Scientist: The target is the ChsH2 C-terminal OB-fold domain-containing protein from Bacillales.

Target sequence: MKVYQCAHCEYASVSSKYRCPSCGTGSLQEQEVSSKGSVYSYTDIHIAPAEFAHLAPYTVVLVQLDEAKVKVTVRMNSEVSIGDAVDLDHVENGAYVYTK

Starting binder: GGVREIDVVITALETGEVLKDTVKEIENIPDRMDTILTLALTEIMENFKKSKGFEIEIPDLGMVIYMTKKQVKRLADKLDIDKKQFPDFFNNQ

Predicted complex (target, then binder):
């Protein structure tokens, strides 16, 4: 998984930026990091619009990566708890699908 | 610390279509609002990609937020949401 790590501080981002917004001085360097992380927060979608109603209930998860100080939004098809160790299973239409 | 449950209701203003969810987070995290908004905007960008206006209601906080599609894009950028996951929302008319 590609992230953009500040050369000066611990800031990381999913997108390239010309200057670190955290420390104000470092440049961001492209790094390849493990997709492994832990569940930081999640949401259970109970009612979805008509186009997606067949997928409900489903879960959107915010994952804190182990190797970078960045959170990523992912899909999961299984039950989750905050703090669960999780990893990338596959990419579906550009979206990350994670599993325990 | 406990786990807090926060209800979110999102309405597409043009159609009246609704998404309802429950956000789970650890109490007293320093980025509480950013976390709630990140999940809410992710759901907007994925589930309402053709809509141009949205209402986000967070009843537990007494908040109602109205956003245009352009405002959603700007806030998503500020929250560092991975825009590559939502090509239809960012590149579609």
């Amino acid at each position: 998984m590609k992230v953009y790590q500040c050369a000066h501080c611990e800031y990381a981002s999913v997108s390239s930026k010309y200057r670190c917004p955290s420390c104000g001085t470092g440049s961001l360097q492209e790094q390849e990091v493990s997709s492994k992380g832990s569940v930081y927060s999640y949401t259970d979608i109970h009612i979805a619009p008509a186009e997606f109603a067949h997928l409900a209930p489903y879960t959107v998860v915010l994952v804190q990566l182990d190797e970078a100080k960045v959170k990523v939004t992912v899909r999961m098809n299984s039950e989750v708890s905050i703090g669960d160790a999780v990893d990338l299973d596959h990419v579906e239409n550009g979206a990350y699908v994670y599993t325990k | 610390g406990g786990v807090r449950e926060i209800d979110v209701v999102i309405t597409a203003l043009e159609t009246g279509e609704v998404l309802k969810d429950t956000v789970k987070e650890i109490e007293n995290i320093p980025d509480r609002m950013d976390t709630i908004l990140t999940l809410a905007l992710t759901e907007i960008m994925e589930n309402f990609k053709k809509s141009k206006g949205f209402e986000i209601e967070i009843p537990d906080l007494g908040m109602v937020i109205y956003m245009t599609k352009k405002q959603v894009k700007r806030l998503a950028d500020k929250l560092d949401i991975d825009k590559k996951q939502f090509p239809d929302f960012f590149n579609n008319q």

All structures and outcomes here come from computation, and real binding may differ.

What happens with phenylalanine in place of the binder's Leu39 and arginine in place of Phe48?

Colleague: That mutant is predicted to bind more weakly. Leu39, on the first helix, rests against the target's Tyr42, Thr43 and Val60. Phenylalanine reaches additional residues, but arginine gives up loop residue Phe48's packing on target Pro49, which may outweigh that.

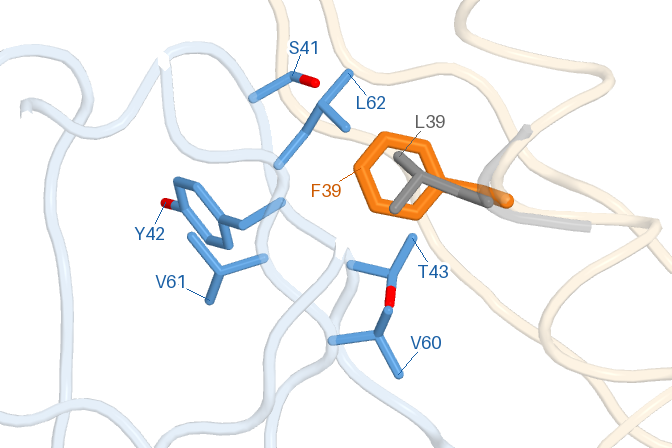
Phenylalanine in place of Leu39 near target Tyr42, Thr43 and Val60, with the old side chain gray, the new orange and target residues blue. In every panel, a dashed line is a polar contact in that particular model; the description keeps to bonds found in a majority of the models.

Scientist: Asparagine in place of Asp31, with phenylalanine in place of Glu43?

Colleague: Predicted binding is much weaker. Loop residue Asp31 hydrogen-bonds to target Tyr40 and forms a salt bridge with Lys71; neutral asparagine holds neither. Phenylalanine keeps helix position 43 against target Ile45 and Val60, so the lost polar links are the likelier cause.

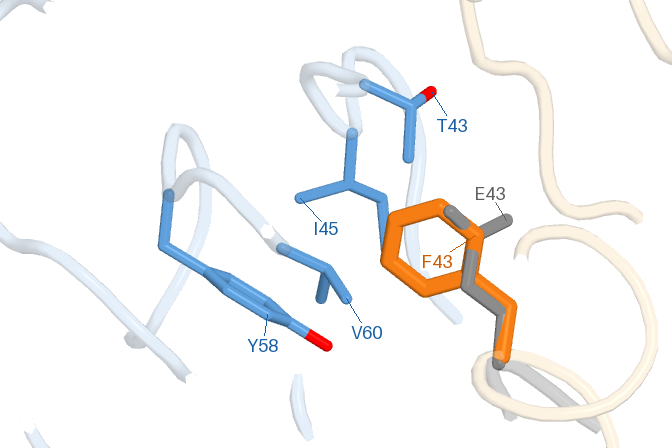
Phenylalanine in place of Glu43, near target Thr43, Ile45 and Val60.

Scientist: Valine in place of Lys24, and tryptophan in place of Asp80?

Colleague: This is expected to bind far more weakly, with no reliable placement on the target. Both mutations remove salt bridges: Lys24's, from the second strand to target Asp44, and Asp80's, from a loop to target Lys17.

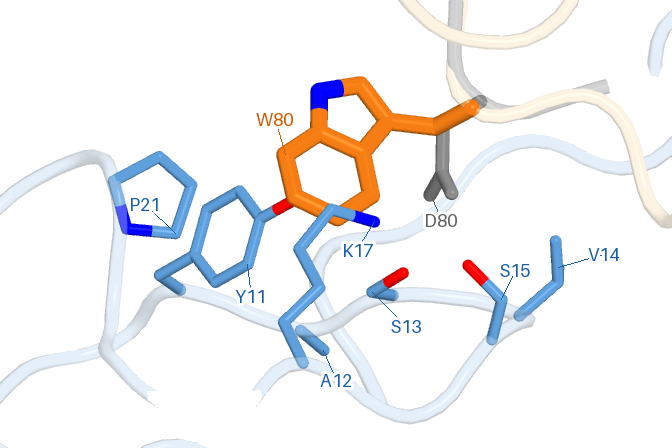
Tryptophan in place of Asp80, overlaid on the earlier pose near target Ser13 and Lys17.

Scientist: How about valine in place of Asn47 and histidine in place of Asp80?

Colleague: Modelled binding weakens greatly, and the pose is uncertain. Valine cannot make helix residue Asn47's hydrogen bond to target Tyr58. Histidine lacks the carboxylate that suits target Lys17, Ser13 and the Val14 backbone.

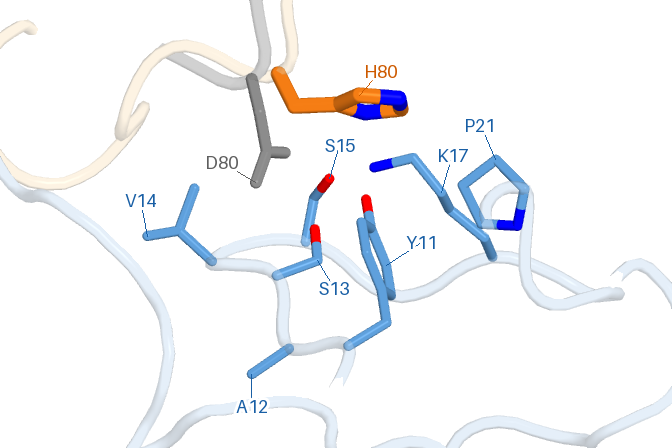
Histidine in place of Asp80, overlaid on the earlier pose near target Ser13, Val14 and Lys17.

Scientist: Lysine in place of Glu17, plus glutamine in place of Lys24?

Colleague: The prediction is much weaker binding. On the second strand, position 17 trades contacts with target Pro49 and the Ala50 backbone for a salt bridge to Glu51. Glutamine preserves the backbone bonds to target Ser41 and Tyr42 but loses the Asp44 bridge.

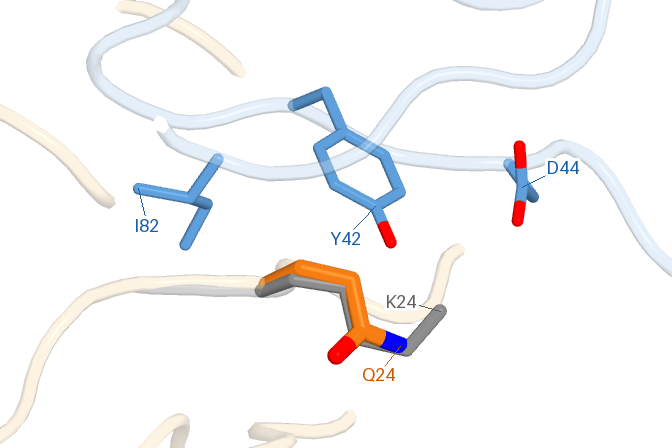
Glutamine in place of Lys24, near target Tyr42 and Asp44.

Scientist: Glycine in place of Glu17, and glutamate in place of Thr22?

Colleague: They are predicted to bind far more weakly, without a settled pose. Thr22 pairs with the target's strand at Asp44 and hydrogen-bonds to His46. Glutamate might repel Asp44, while flexible glycine could loosen the binder's strand.

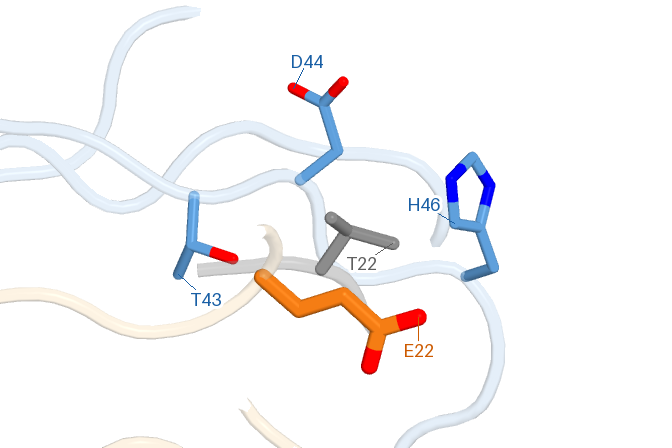
Glutamate in place of Thr22, near target Asp44 and His46.

Scientist: Tryptophan in place of Lys20, with asparagine in place of Gln85?

Colleague: Computed binding is much weaker, and no dependable complex emerges. Lys20 pairs backbones with target His46 and Ile47, where tryptophan may be too bulky. Loop residue Gln85 hydrogen-bonds to the target backbone at Thr73 and Tyr96, perhaps beyond asparagine's shorter reach.

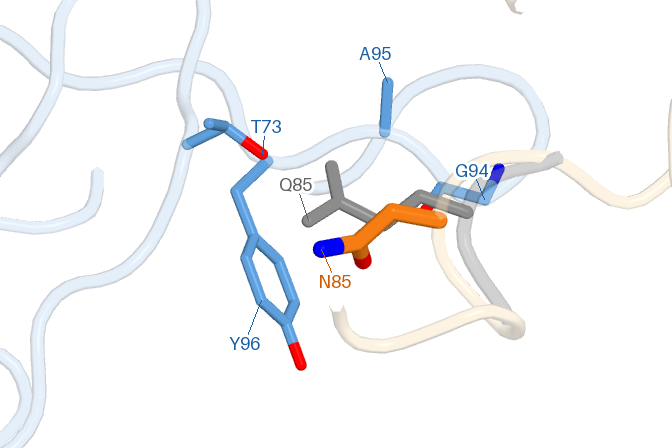
Asparagine in place of Gln85, overlaid on the earlier pose near target Thr73 and Tyr96.

Scientist: Lysine in place of Glu25, and alanine in place of Leu39?

Colleague: Expect far weaker binding, with the placement unresolved. Strand residue Glu25 only grazes the target, so suspicion falls on alanine, probably too small to cover target Tyr42 and Val60.

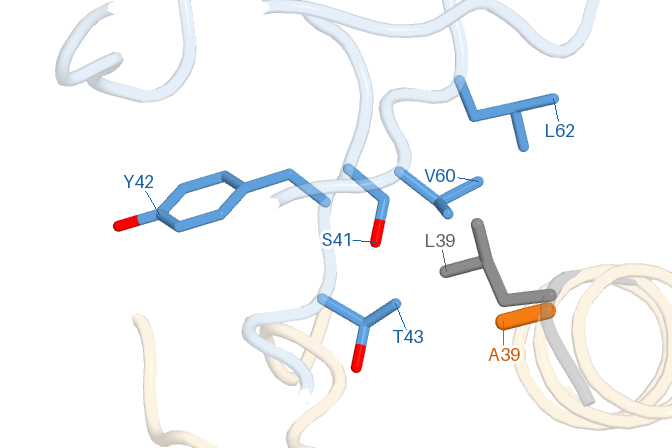
Alanine in place of Leu39, overlaid on the earlier pose near target Tyr42 and Val60.

Scientist: Isoleucine in place of Lys24, with histidine in place of Ile81?

Colleague: This mutant is predicted to bind much more weakly and has no convincing pose. Loop residue Ile81 merely brushes target Val14. Isoleucine, like valine and glutamine at position 24, offers target Asp44 no positive charge, a plausible shared weakness.

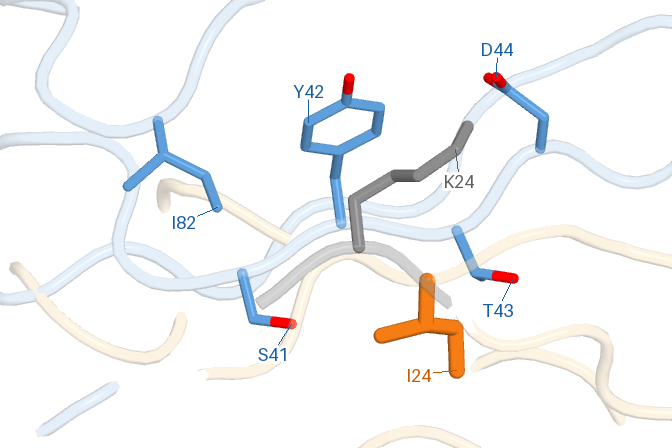
Isoleucine in place of Lys24, overlaid on the earlier pose near target Tyr42 and Asp44.

Scientist: Isoleucine in place of Val18, and methionine in place of Leu39?

Colleague: Predicted binding drops sharply, leaving the pose in doubt. Strand residue Val18 hardly meets the target, and methionine remains hydrophobic. Leucine's branched shape may matter, but the contacts don't explain so large a loss.

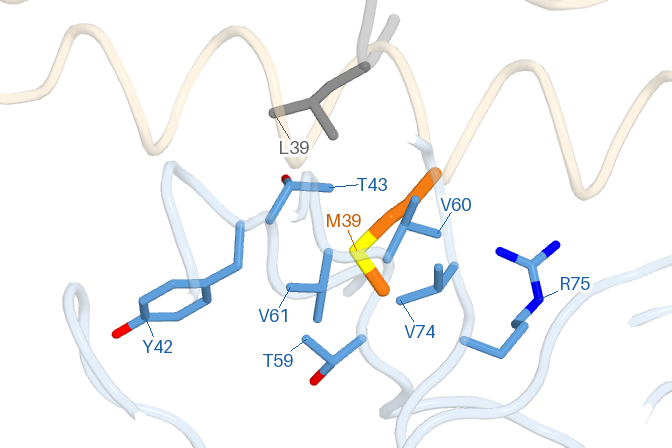
Methionine in place of Leu39, overlaid on the earlier pose near target Tyr42 and Val60.

Scientist: Phenylalanine in place of Leu19, plus lysine in place of Glu46?

Colleague: The pair is expected to bind more weakly. On the strand, phenylalanine retains packing against target Ile45 and Pro49 and adds Ala48. On the helix, lysine touches target Tyr58 but forfeits Glu46's salt bridge with Arg75, probably the costlier change.

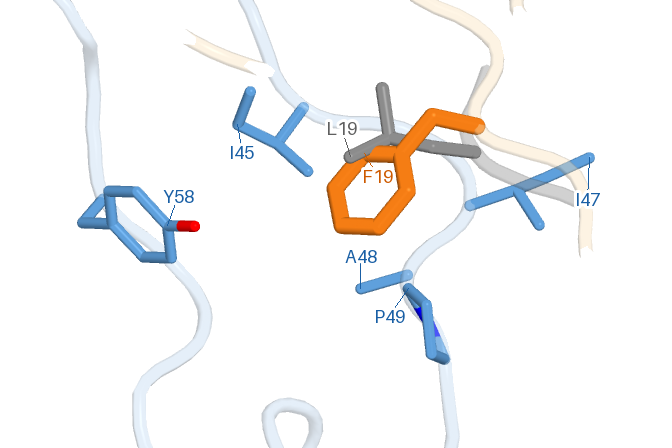
Phenylalanine in place of Leu19, near target Ile45, Ala48 and Pro49.

Scientist: Valine in place of Ile29, and leucine in place of Asp31?

Colleague: Modelled binding is far weaker, with no trustworthy pose. Both original loop residues lean on target Tyr40. Valine offers less surface, and leucine, like asparagine earlier, has no charge for target Lys71.

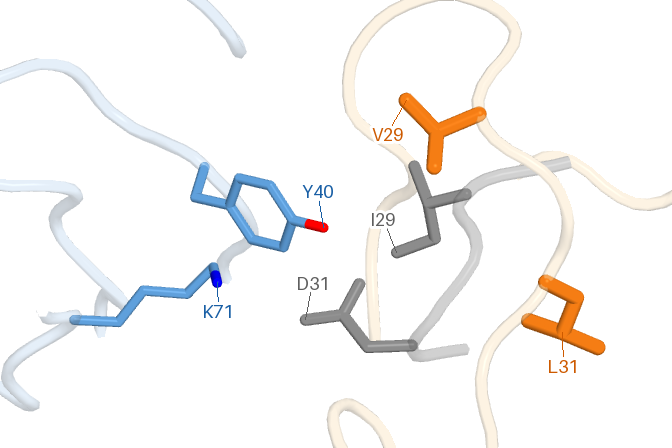
Valine in place of Ile29 and leucine in place of Asp31, overlaid on the earlier pose near target Tyr40 and Lys71.

Scientist: Glutamate in place of Ile26, with valine in place of Thr35?

Colleague: This is predicted to bind more tightly and becomes the current lead, carrying both mutations forward. Strand position 26 touches target Ile82 either way. Helix residue Thr35 only skims target Tyr40 and Leu62, whereas valine packs against both. Swapping a hydroxyl for a methyl plausibly suits that hydrophobic patch, though neither mutation appears alone.

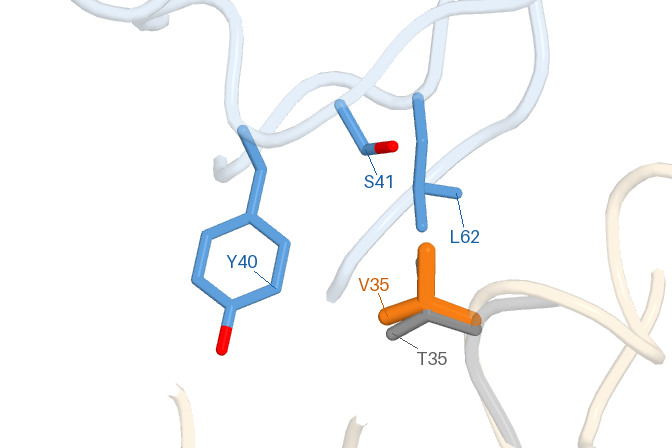
Valine in place of Thr35, near target Tyr40 and Leu62.

Scientist: On the current lead, arginine in place of Glu17 and alanine in place of Val35?

Colleague: Predicted binding becomes much weaker. Alanine scarcely reaches target Tyr40 and Leu62. Arginine, like lysine before, bridges to target Glu51, while binder Lys20 loses its backbone bond to target Ile47, suggesting disturbed strand pairing.

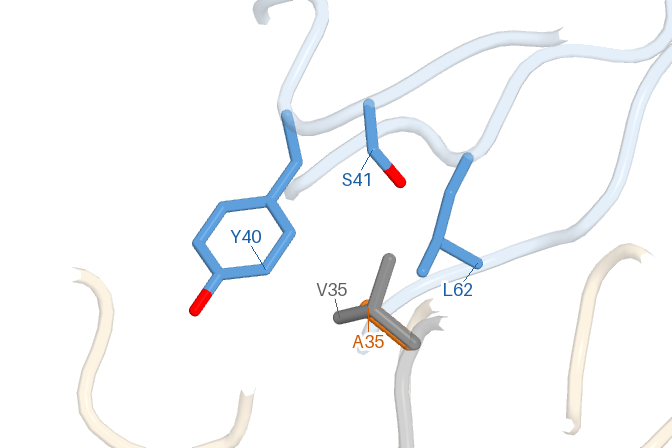
Alanine in place of Val35, near target Tyr40 and Leu62.

Scientist: Tryptophan in place of Asp21, and isoleucine in place of Asp80?

Colleague: Against the current lead, expect far weaker binding. Tryptophan packs on target Thr43 and Ile45 but drops strand residue Asp21's hydrogen bond to Thr43. Isoleucine abandons target Ser13, Val14 and Lys17 for Leu62 and Lys71, so losing that polar anchor may be the main cost.

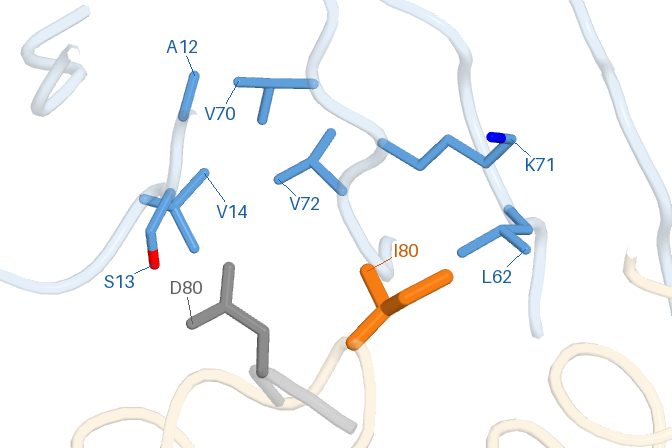
Isoleucine in place of Asp80, with target Ser13, Val14, Leu62 and Lys71.

Scientist: Leucine in place of Asp21, with histidine in place of Glu43?

Colleague: This mutant is predicted to bind more tightly than the current lead, so both mutations stay. Leucine packs on target Thr43, and histidine now supplies the hydrogen bond to it, while keeping Ile45 contact and adding Val60. Less negative charge beside these hydrophobic target residues may help, although binder Leu19 slips off target Ile45 and Pro49.

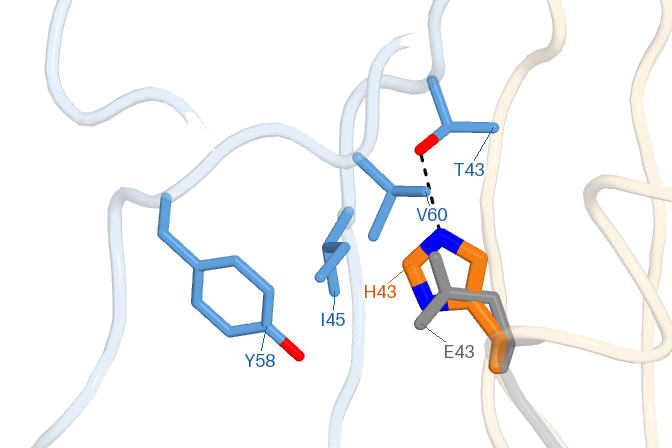
Histidine in place of Glu43, near target Thr43, Ile45 and Val60.

Scientist: Which design is best overall?

Colleague: That one, with Leu21, Glu26, Val35 and His43. It has a confidently modelled interface and is predicted to bind far more tightly than the start.

Final sequence: GGVREIDVVITALETGEVLKLTVKEEENIPDRMDVILTLALTHIMENFKKSKGFEIEIPDLGMVIYMTKKQVKRLADKLDIDKKQFPDFFNNQ

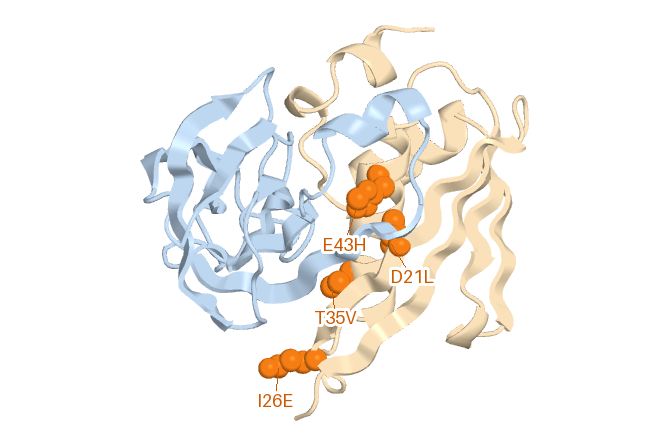
The final complex, target pale blue and binder pale orange, with changed side chains as orange spheres.

Scientist: What does this target want from a binder?

Colleague: The predictions favor a strand, through binder Lys20, Thr22 and Lys24, paired with the target's Ser41 to Ile47. Alongside it, they favor hydrophobic Val35 and Leu39 over target Tyr40, Leu62 and Val60, with Leu21 and hydrogen-bonding His43 at target Thr43.

Matching charges surround this core: binder Lys24 with target Asp44, Asp31 with Lys71, Glu46 with Arg75, and Asp80 with Lys17. Binder Gln85 adds a long polar reach to the target backbone.

The predictions argue against removing those charges, shrinking positions 35 or 39, or replacing Glu17 with glycine or a basic residue. Since every mutant combines two mutations, each individual preference remains an inference.